A binder for this site on an OmpA-like domain-containing protein from Gammaproteobacteria faces two kinds of chemistry at once. Greasy side chains from a helix and neighboring strands form a patch, while charged and polar groups sit around its rim. Covering the patch releases water, but burying the rim can be costly.

The target sequence: MSMQIQFGFNSSQIEGGSLQTMENLALALASPELQDRNFTIIGHTDGVGSADYNRRLSQARARSVRDFLVQRGVAGARLNTQGMGFDSLLNPADPAAAENRRVEIVAISQ

The starting binder, a 123-residue nanobody: QVQLQESGGGLVQPGGSLRLSCAASGFTDELVLESWVRQAPGEGREWVSDILSQFGFRFYADSVKGRFTIARDNVKNTLYLLMDSLKSDDTAVYYCARRPLAQNPNEEDRGHWGQGTQVTVSS

Modelled complex:
Amino acid sequence: MSMQIQFGFNSSQIEGGSLQTMENLALALASPELQDRNFTIIGHTDGVGSADYNRRLSQARARSVRDFLVQRGVAGARLNTQGMGFDSLLNPADPAAAENRRVEIVAISQ
Amino acid sequence: QVQLQESGGGLVQPGGSLRLSCAASGFTDELVLESWVRQAPGEGREWVSDILSQFGFRFYADSVKGRFTIARDNVKNTLYLLMDSLKSDDTAVYYCARRPLAQNPNEEDRGHWGQGTQVTVSS
Repeated sequence: MSMQIQFGFNSSQIEGGSLQTMENLALALASPELQDRNFTIIGHTDGVGSADYNRRLSQARARSVRDFLVQRGVAGARLNTQGMGFDSLLNPADPAAAENRRVEIVAISQ
Repeated sequence: QVQLQESGGGLVQPGGSLRLSCAASGFTDELVLESWVRQAPGEGREWVSDILSQFGFRFYADSVKGRFTIARDNVKNTLYLLMDSLKSDDTAVYYCARRPLAQNPNEEDRGHWGQGTQVTVSS
């Protein structure tokens, strides 16, 4: 199971409704209890638009999340980023659905 | 005050399944790391699994990965450990724990533990 952060159409900015969640995530990842855990931040788009554009947008979404966390004290070496474009829709039955525009955060088991 | 109570242990044959429950009372909506830990006779405690349910992060020891699943029911305020493909080496007392994520290292000892539930895997 992974955490999901929502994004607006054609945007790599974290929406204001997600900011409290992002602050709590930063607190958790910076805590002593999780210091030895690593994460992959995976950006996604909906299915609207070209594959090349959406791969770049999804990478930008992942970087926005990483930069937010680094600014709050999470070591950047613990955070990998990946842009998937629309290669892995959350809701493939509705490719245009807003829920597809997201960033996943996946814990890496070690 | 936080109180934790495990249940669901018992005697089971190898290859069998059990679901452990950890009912909690007195909790707040804090960032907490929830865990299962086990202790076999004559051995130290062995970490089994963690969940940070607010973000959906789940972690497993290599010895149980693929066989055990940690889950949380927020409505019932209950932590679960679903154990499949049980082996004799899984025989232990299983404890659940809740540890608020520390903002200050001096608070790291504020974890809460249950009383434990016995799991015995034998033919």

Every structure and binding outcome here was computed, and none was measured. Residues are numbered sequentially along each chain, not by an antibody scheme.

At the start, the binder's CDR2 loop laid F55, F57 and F59 across the patch, and its D50 formed a salt bridge with target R37. Binder L31 and L33 in CDR1 and L101 in CDR3 met the helix and the loop after it. A script chose each trial's mutations and applied them to the baseline, the best binder so far.

In trial 1, R58I, L101Y and A102S yielded a much looser predicted binder. Binder L101 had rested against target A28 and E33, while binder R58 only grazed target M1 and binder A102 had no steady partner. The variant could not be placed confidently on the target. Tyrosine may have been too bulky for the leucine's spot, but it was not tested alone.

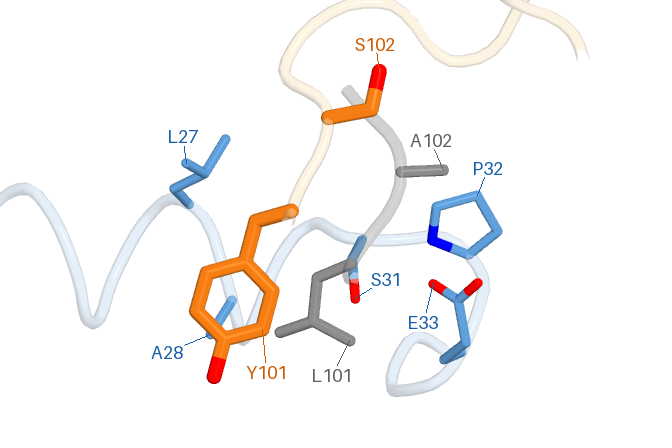
L101Y and A102S near target A28 and E33, with old side chains in gray, new ones in orange and target residues in blue. Only one of the repeated predictions is pictured each time, with dashes for its possible hydrogen bonds; the text goes by what most predictions agree on, which may be fewer bonds.

Compared with the baseline, the binder carrying F57Y in trial 2 showed a large loss of predicted affinity. Binder F57 had nestled among target L25, F39, I105 and A107, and no reliable pose remained after the change. Tyrosine adds only a hydroxyl, which suggests that this nonpolar pocket lacked either room or a hydrogen-bond partner for it.

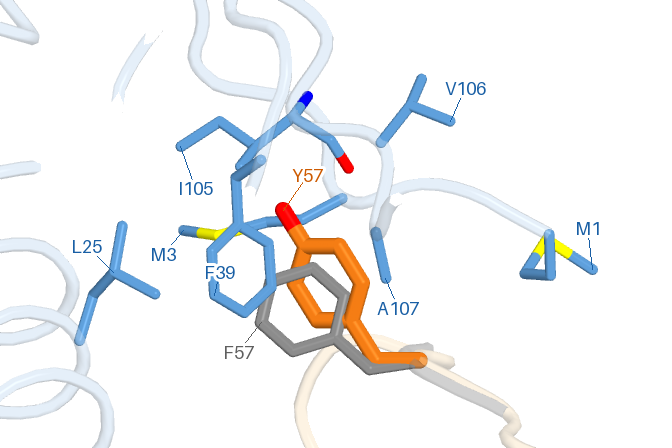
F57Y, overlaid on the earlier pose, among target L25, F39, I105 and A107.

Trial 3's combination of L33D, Q54V and F55E was predicted to be strongly unfavorable for binding. Binder F55 had covered target M3, N24 and L25, binder Q54 had brushed target N24, and binder L33 had leaned on target E33. The variant found no convincing placement, plausibly because one new carboxylate faced a greasy surface and the other a like charge.

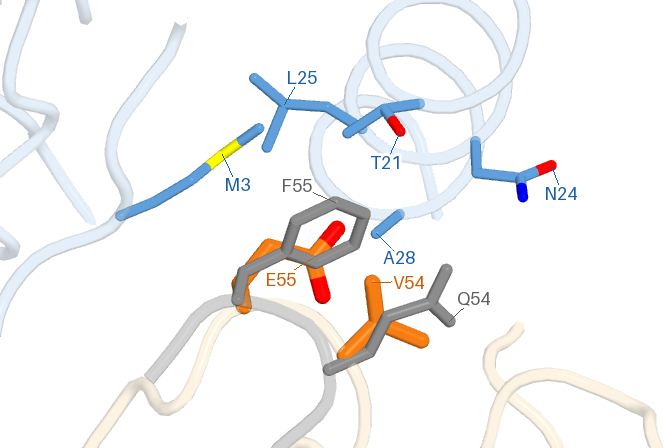
F55E and Q54V, overlaid on the earlier pose, beside target M3, N24 and L25.

For trial 4's F55W variant, the modelled interface bound far worse. Tryptophan kept the position aromatic, yet the fit against target M3, N24 and L25 gave way to an uncertain pose. Size and shape therefore seemed to matter as well as hydrophobicity.

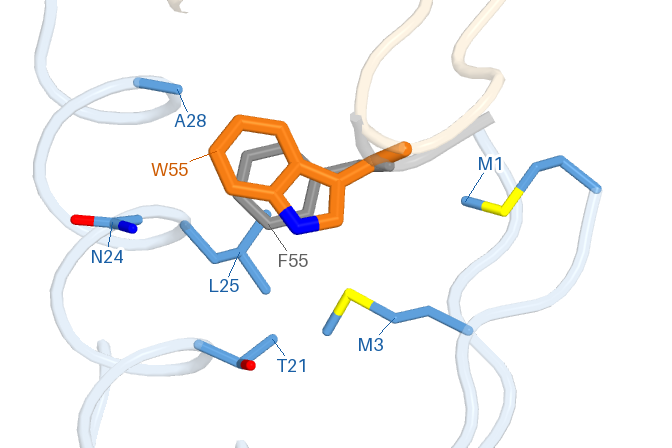
F55W beside target M3, N24 and L25.

In trial 5, P105R yielded a tighter predicted binder and joined the baseline. Neither proline nor arginine at this CDR3 position touched the target steadily, so the contacts did not explain the gain. Replacing proline's rigid ring may have let the loop settle differently.

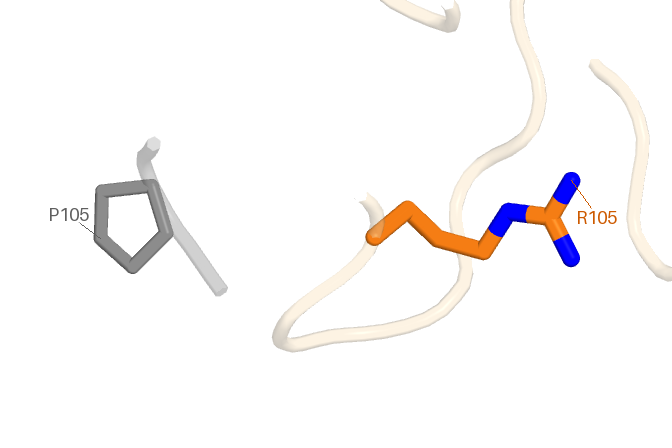
P105R, with the old binder overlaid on the new pose and no target residue close enough to draw.

Against that new baseline, the binder carrying G56E, F59H and L101V in trial 6 showed a steep drop in computed affinity. Binder F59 had lain against target L34, R37, F39 and A107, and binder G56 had skimmed target M1 and S2. No trustworthy pose emerged. Histidine is more polar than phenylalanine, glutamate needs room that glycine does not, and valine might fall short of target A28 and E33, so any of the three could have contributed.

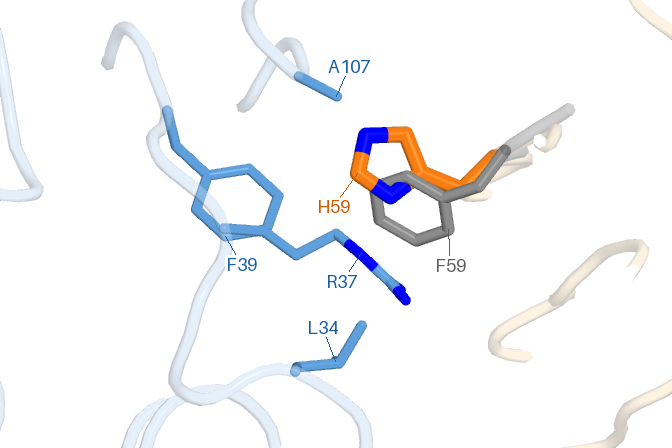
F59H among target L34, R37, F39 and A107.

Together, F55E, F59Y and Q103H in trial 7 were highly unfavorable for predicted binding. Binder Q103 had made only glancing contact with target L27, whereas both phenylalanines sat on the hydrophobic patch. A charge beside target M3 and L25 was again a likely cost, though three mutations and an unresolved pose left the cause open.

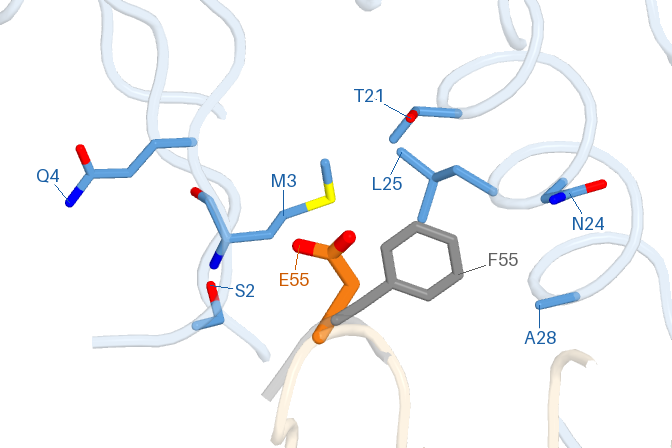
F55E, overlaid on the earlier pose, near target M3, N24 and L25.

With R99K, A102L and Q103R in trial 8, the modelled interface bound about as well as before, and the baseline stayed. Binder K99 kept the arginine's contact with target E33 and formed a salt bridge to it. Binder L102 grazed target L27 as alanine had, but binder R103 had no steady partner, and binder L33 lost touch with target L34. Small gains and losses may have cancelled.

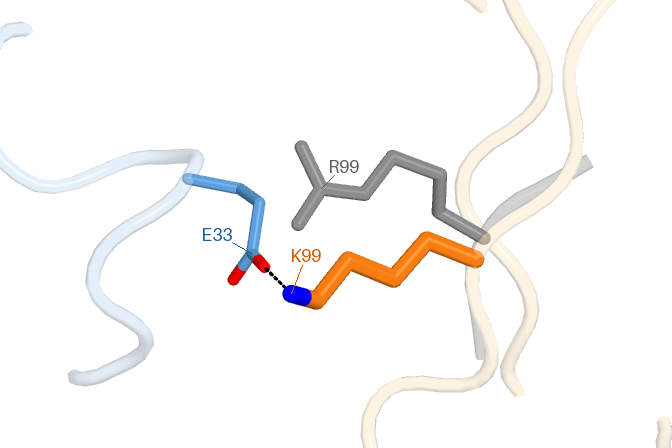
R99K beside target E33.

In trial 9, L52V, Q103R and G111V yielded a tighter predicted binder, and all three were carried forward. Two marginal contacts firmed up, with binder V52 settling against target L34 and binder R103 against target L27. Binder Q54 also gained a hydrogen bond to target N24, while binder V111 made no steady contact. Closer packing could explain the gain, but no mutation was isolated, and Q103R had just appeared in a neutral set.

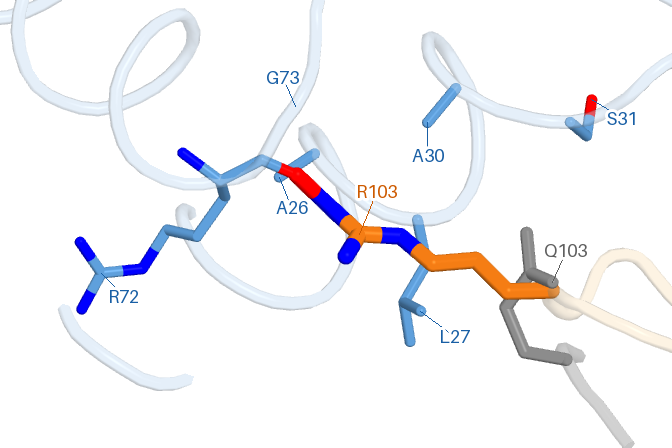
Q103R near target L27, A30 and R72.

Relative to this baseline, the binder carrying P100R in trial 10 showed a gain in predicted affinity and replaced it. Position 100 had no steady target contact before or after. Elsewhere in CDR3, however, L101 reached target S31 and binder R105 reached target P32, while in CDR2, F59 lost contact with target F39. The benefit was probably indirect, perhaps through a rearranged loop.

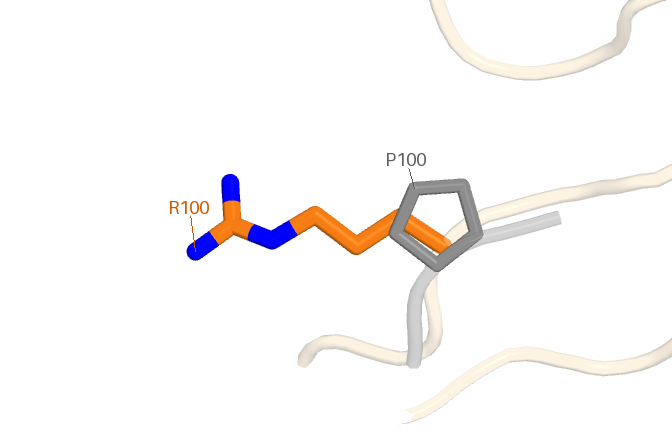
P100R, with no target residue close enough to draw.

Trial 11's L33D, F55Y and F59N were computed to be very unfavorable for binding. The old side chains had offered nonpolar surfaces to target residues including M3, L25, E33, L34 and A107. All three replacements were more polar, and no dependable pose survived, consistent with the cost of stripping water from groups that gain no partner.

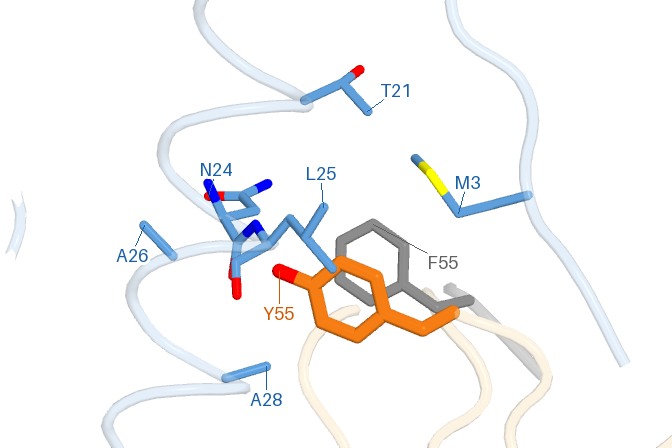
F55Y, overlaid on the earlier pose, beside target M3, N24 and L25.

For the Q54L, R58W and L101Y variant in trial 12, the predicted interface bound far worse. Binder Q54 had hydrogen-bonded to target N24, binder R58 had rested on target M1, and binder L101 had spanned target A28, S31 and E33. A leucine side chain cannot make that bond, and the two large rings may have crowded the site, but the new pose was too uncertain to tell.

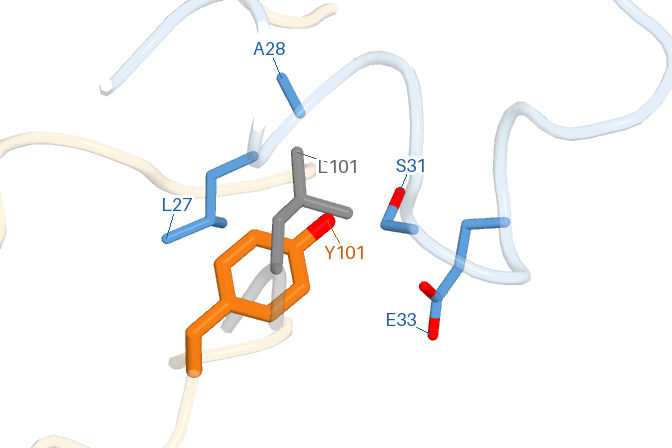
L101Y, overlaid on the earlier pose, near target A28, S31 and E33.

In trial 13, N106S yielded a binder predicted to be roughly equivalent to the baseline, and it was not kept. It exchanged one small polar CDR3 side chain for another, and neither engaged the target consistently.

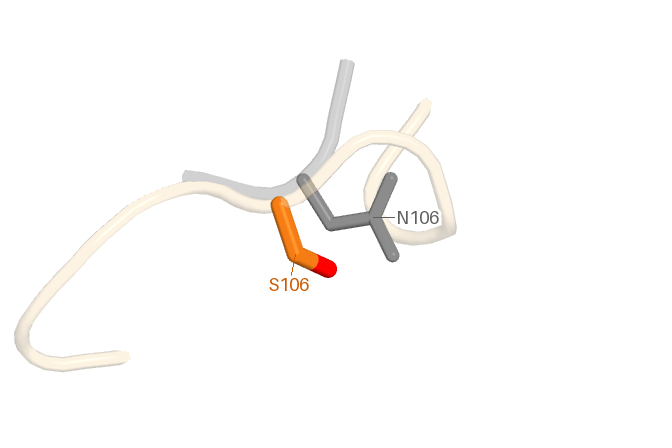
N106S, with no target residue close enough to draw.

The binder carrying V32Y in trial 14 showed essentially no change in predicted affinity, so the baseline stood. Although flanked in CDR1 by two contacting leucines, neither valine nor tyrosine held a target contact, which may be why the extra bulk was tolerated.

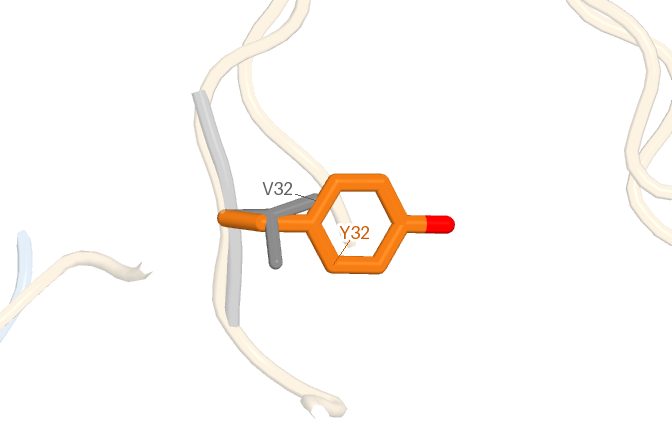
V32Y, with no target residue close enough to draw.

In trial 15, L31R, L33V and Q54I were strongly unfavorable for modelled binding. Binder L31 had lain along target N24, L27 and A28, but arginine only brushed the first two. Binder I54 still touched target N24 without the hydrogen bond, and binder V33 stayed on target E33. Binder F55 gained target A28, binder F57 lost target A107, and binder L101 traded target S31 and E33 for L27. A poorer grip on the helix may have shifted the whole interface.

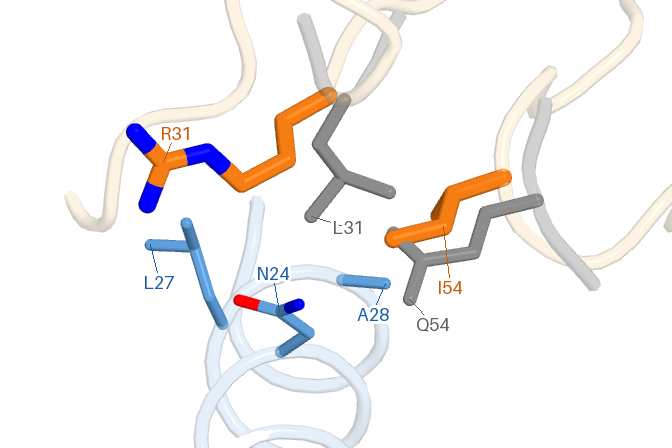
L31R and Q54I beside target N24, L27 and A28.

For trial 16's L31M, R99Y and R105Y variant, the computed interface bound worse. Binder M31 preserved the leucine's contacts, but both arginines had by now formed salt bridges with target E33, which neutral tyrosines cannot do. Binder Y99 still touched that glutamate, while binder Y105 had no steady partner. Binder L33 moved from target E33 to L34, and binder Q54 lost its hydrogen bond. A salt bridge from binder D50 to target R37 and a backbone hydrogen bond between binder F55 and target M3 appeared, but apparently did not compensate.

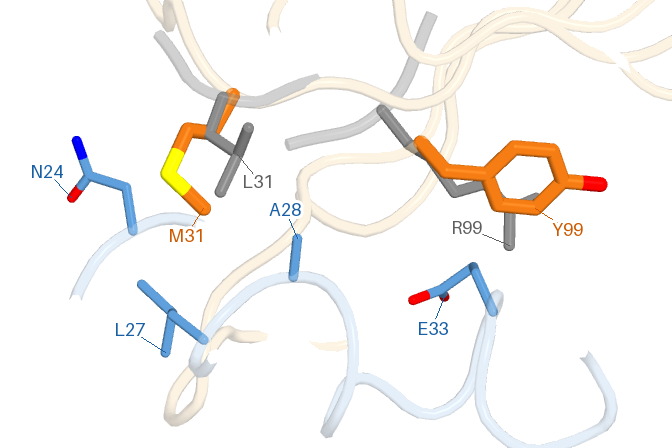
L31M and R99Y near target N24, L27, A28 and E33.

The best design was thus the one from trial 10, carrying L52V, P100R, Q103R, P105R and G111V. It was predicted to bind far better than the starting nanobody, with moderate confidence in the modelled interface.

The final sequence: QVQLQESGGGLVQPGGSLRLSCAASGFTDELVLESWVRQAPGEGREWVSDIVSQFGFRFYADSVKGRFTIARDNVKNTLYLLMDSLKSDDTAVYYCARRRLARNRNEEDRVHWGQGTQVTVSS

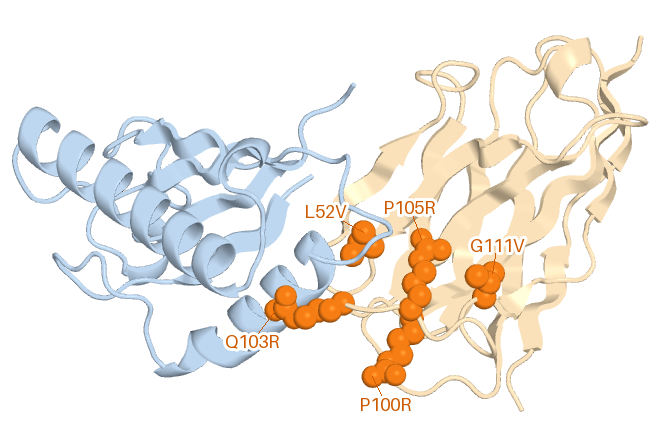
The final complex, with the target in pale blue, the binder in pale orange and side chains that differ from the start as orange spheres.

For this target, the predictions favor a core of CDR2 phenylalanines: F55 on target M3, N24 and L25, binder F57 among target L25, F39, I105 and A107, and binder F59 on target L34, R37 and A107. Even tryptophan at 55 or tyrosine at 57 was very costly alone, while the evidence for 59 came only from combined mutations. Around that core, they favor aliphatic side chains at binder positions 31, 33, 52 and 101, and a hydrogen-bonding residue at 54 for target N24.

At the rim, the favored model pairs binder R99 and R105 with target E33, while binder R103 and framework K65 hydrogen-bond to the backbones of target R72 and Q110, respectively. Arginine was also preferred to proline at binder positions 100 and 105, even without an immediate contact. The predictions argue against adding charge, polarity or bulk to the aromatic core and, less directly, against tyrosine at binder position 101 or removing the positive charges beside target E33.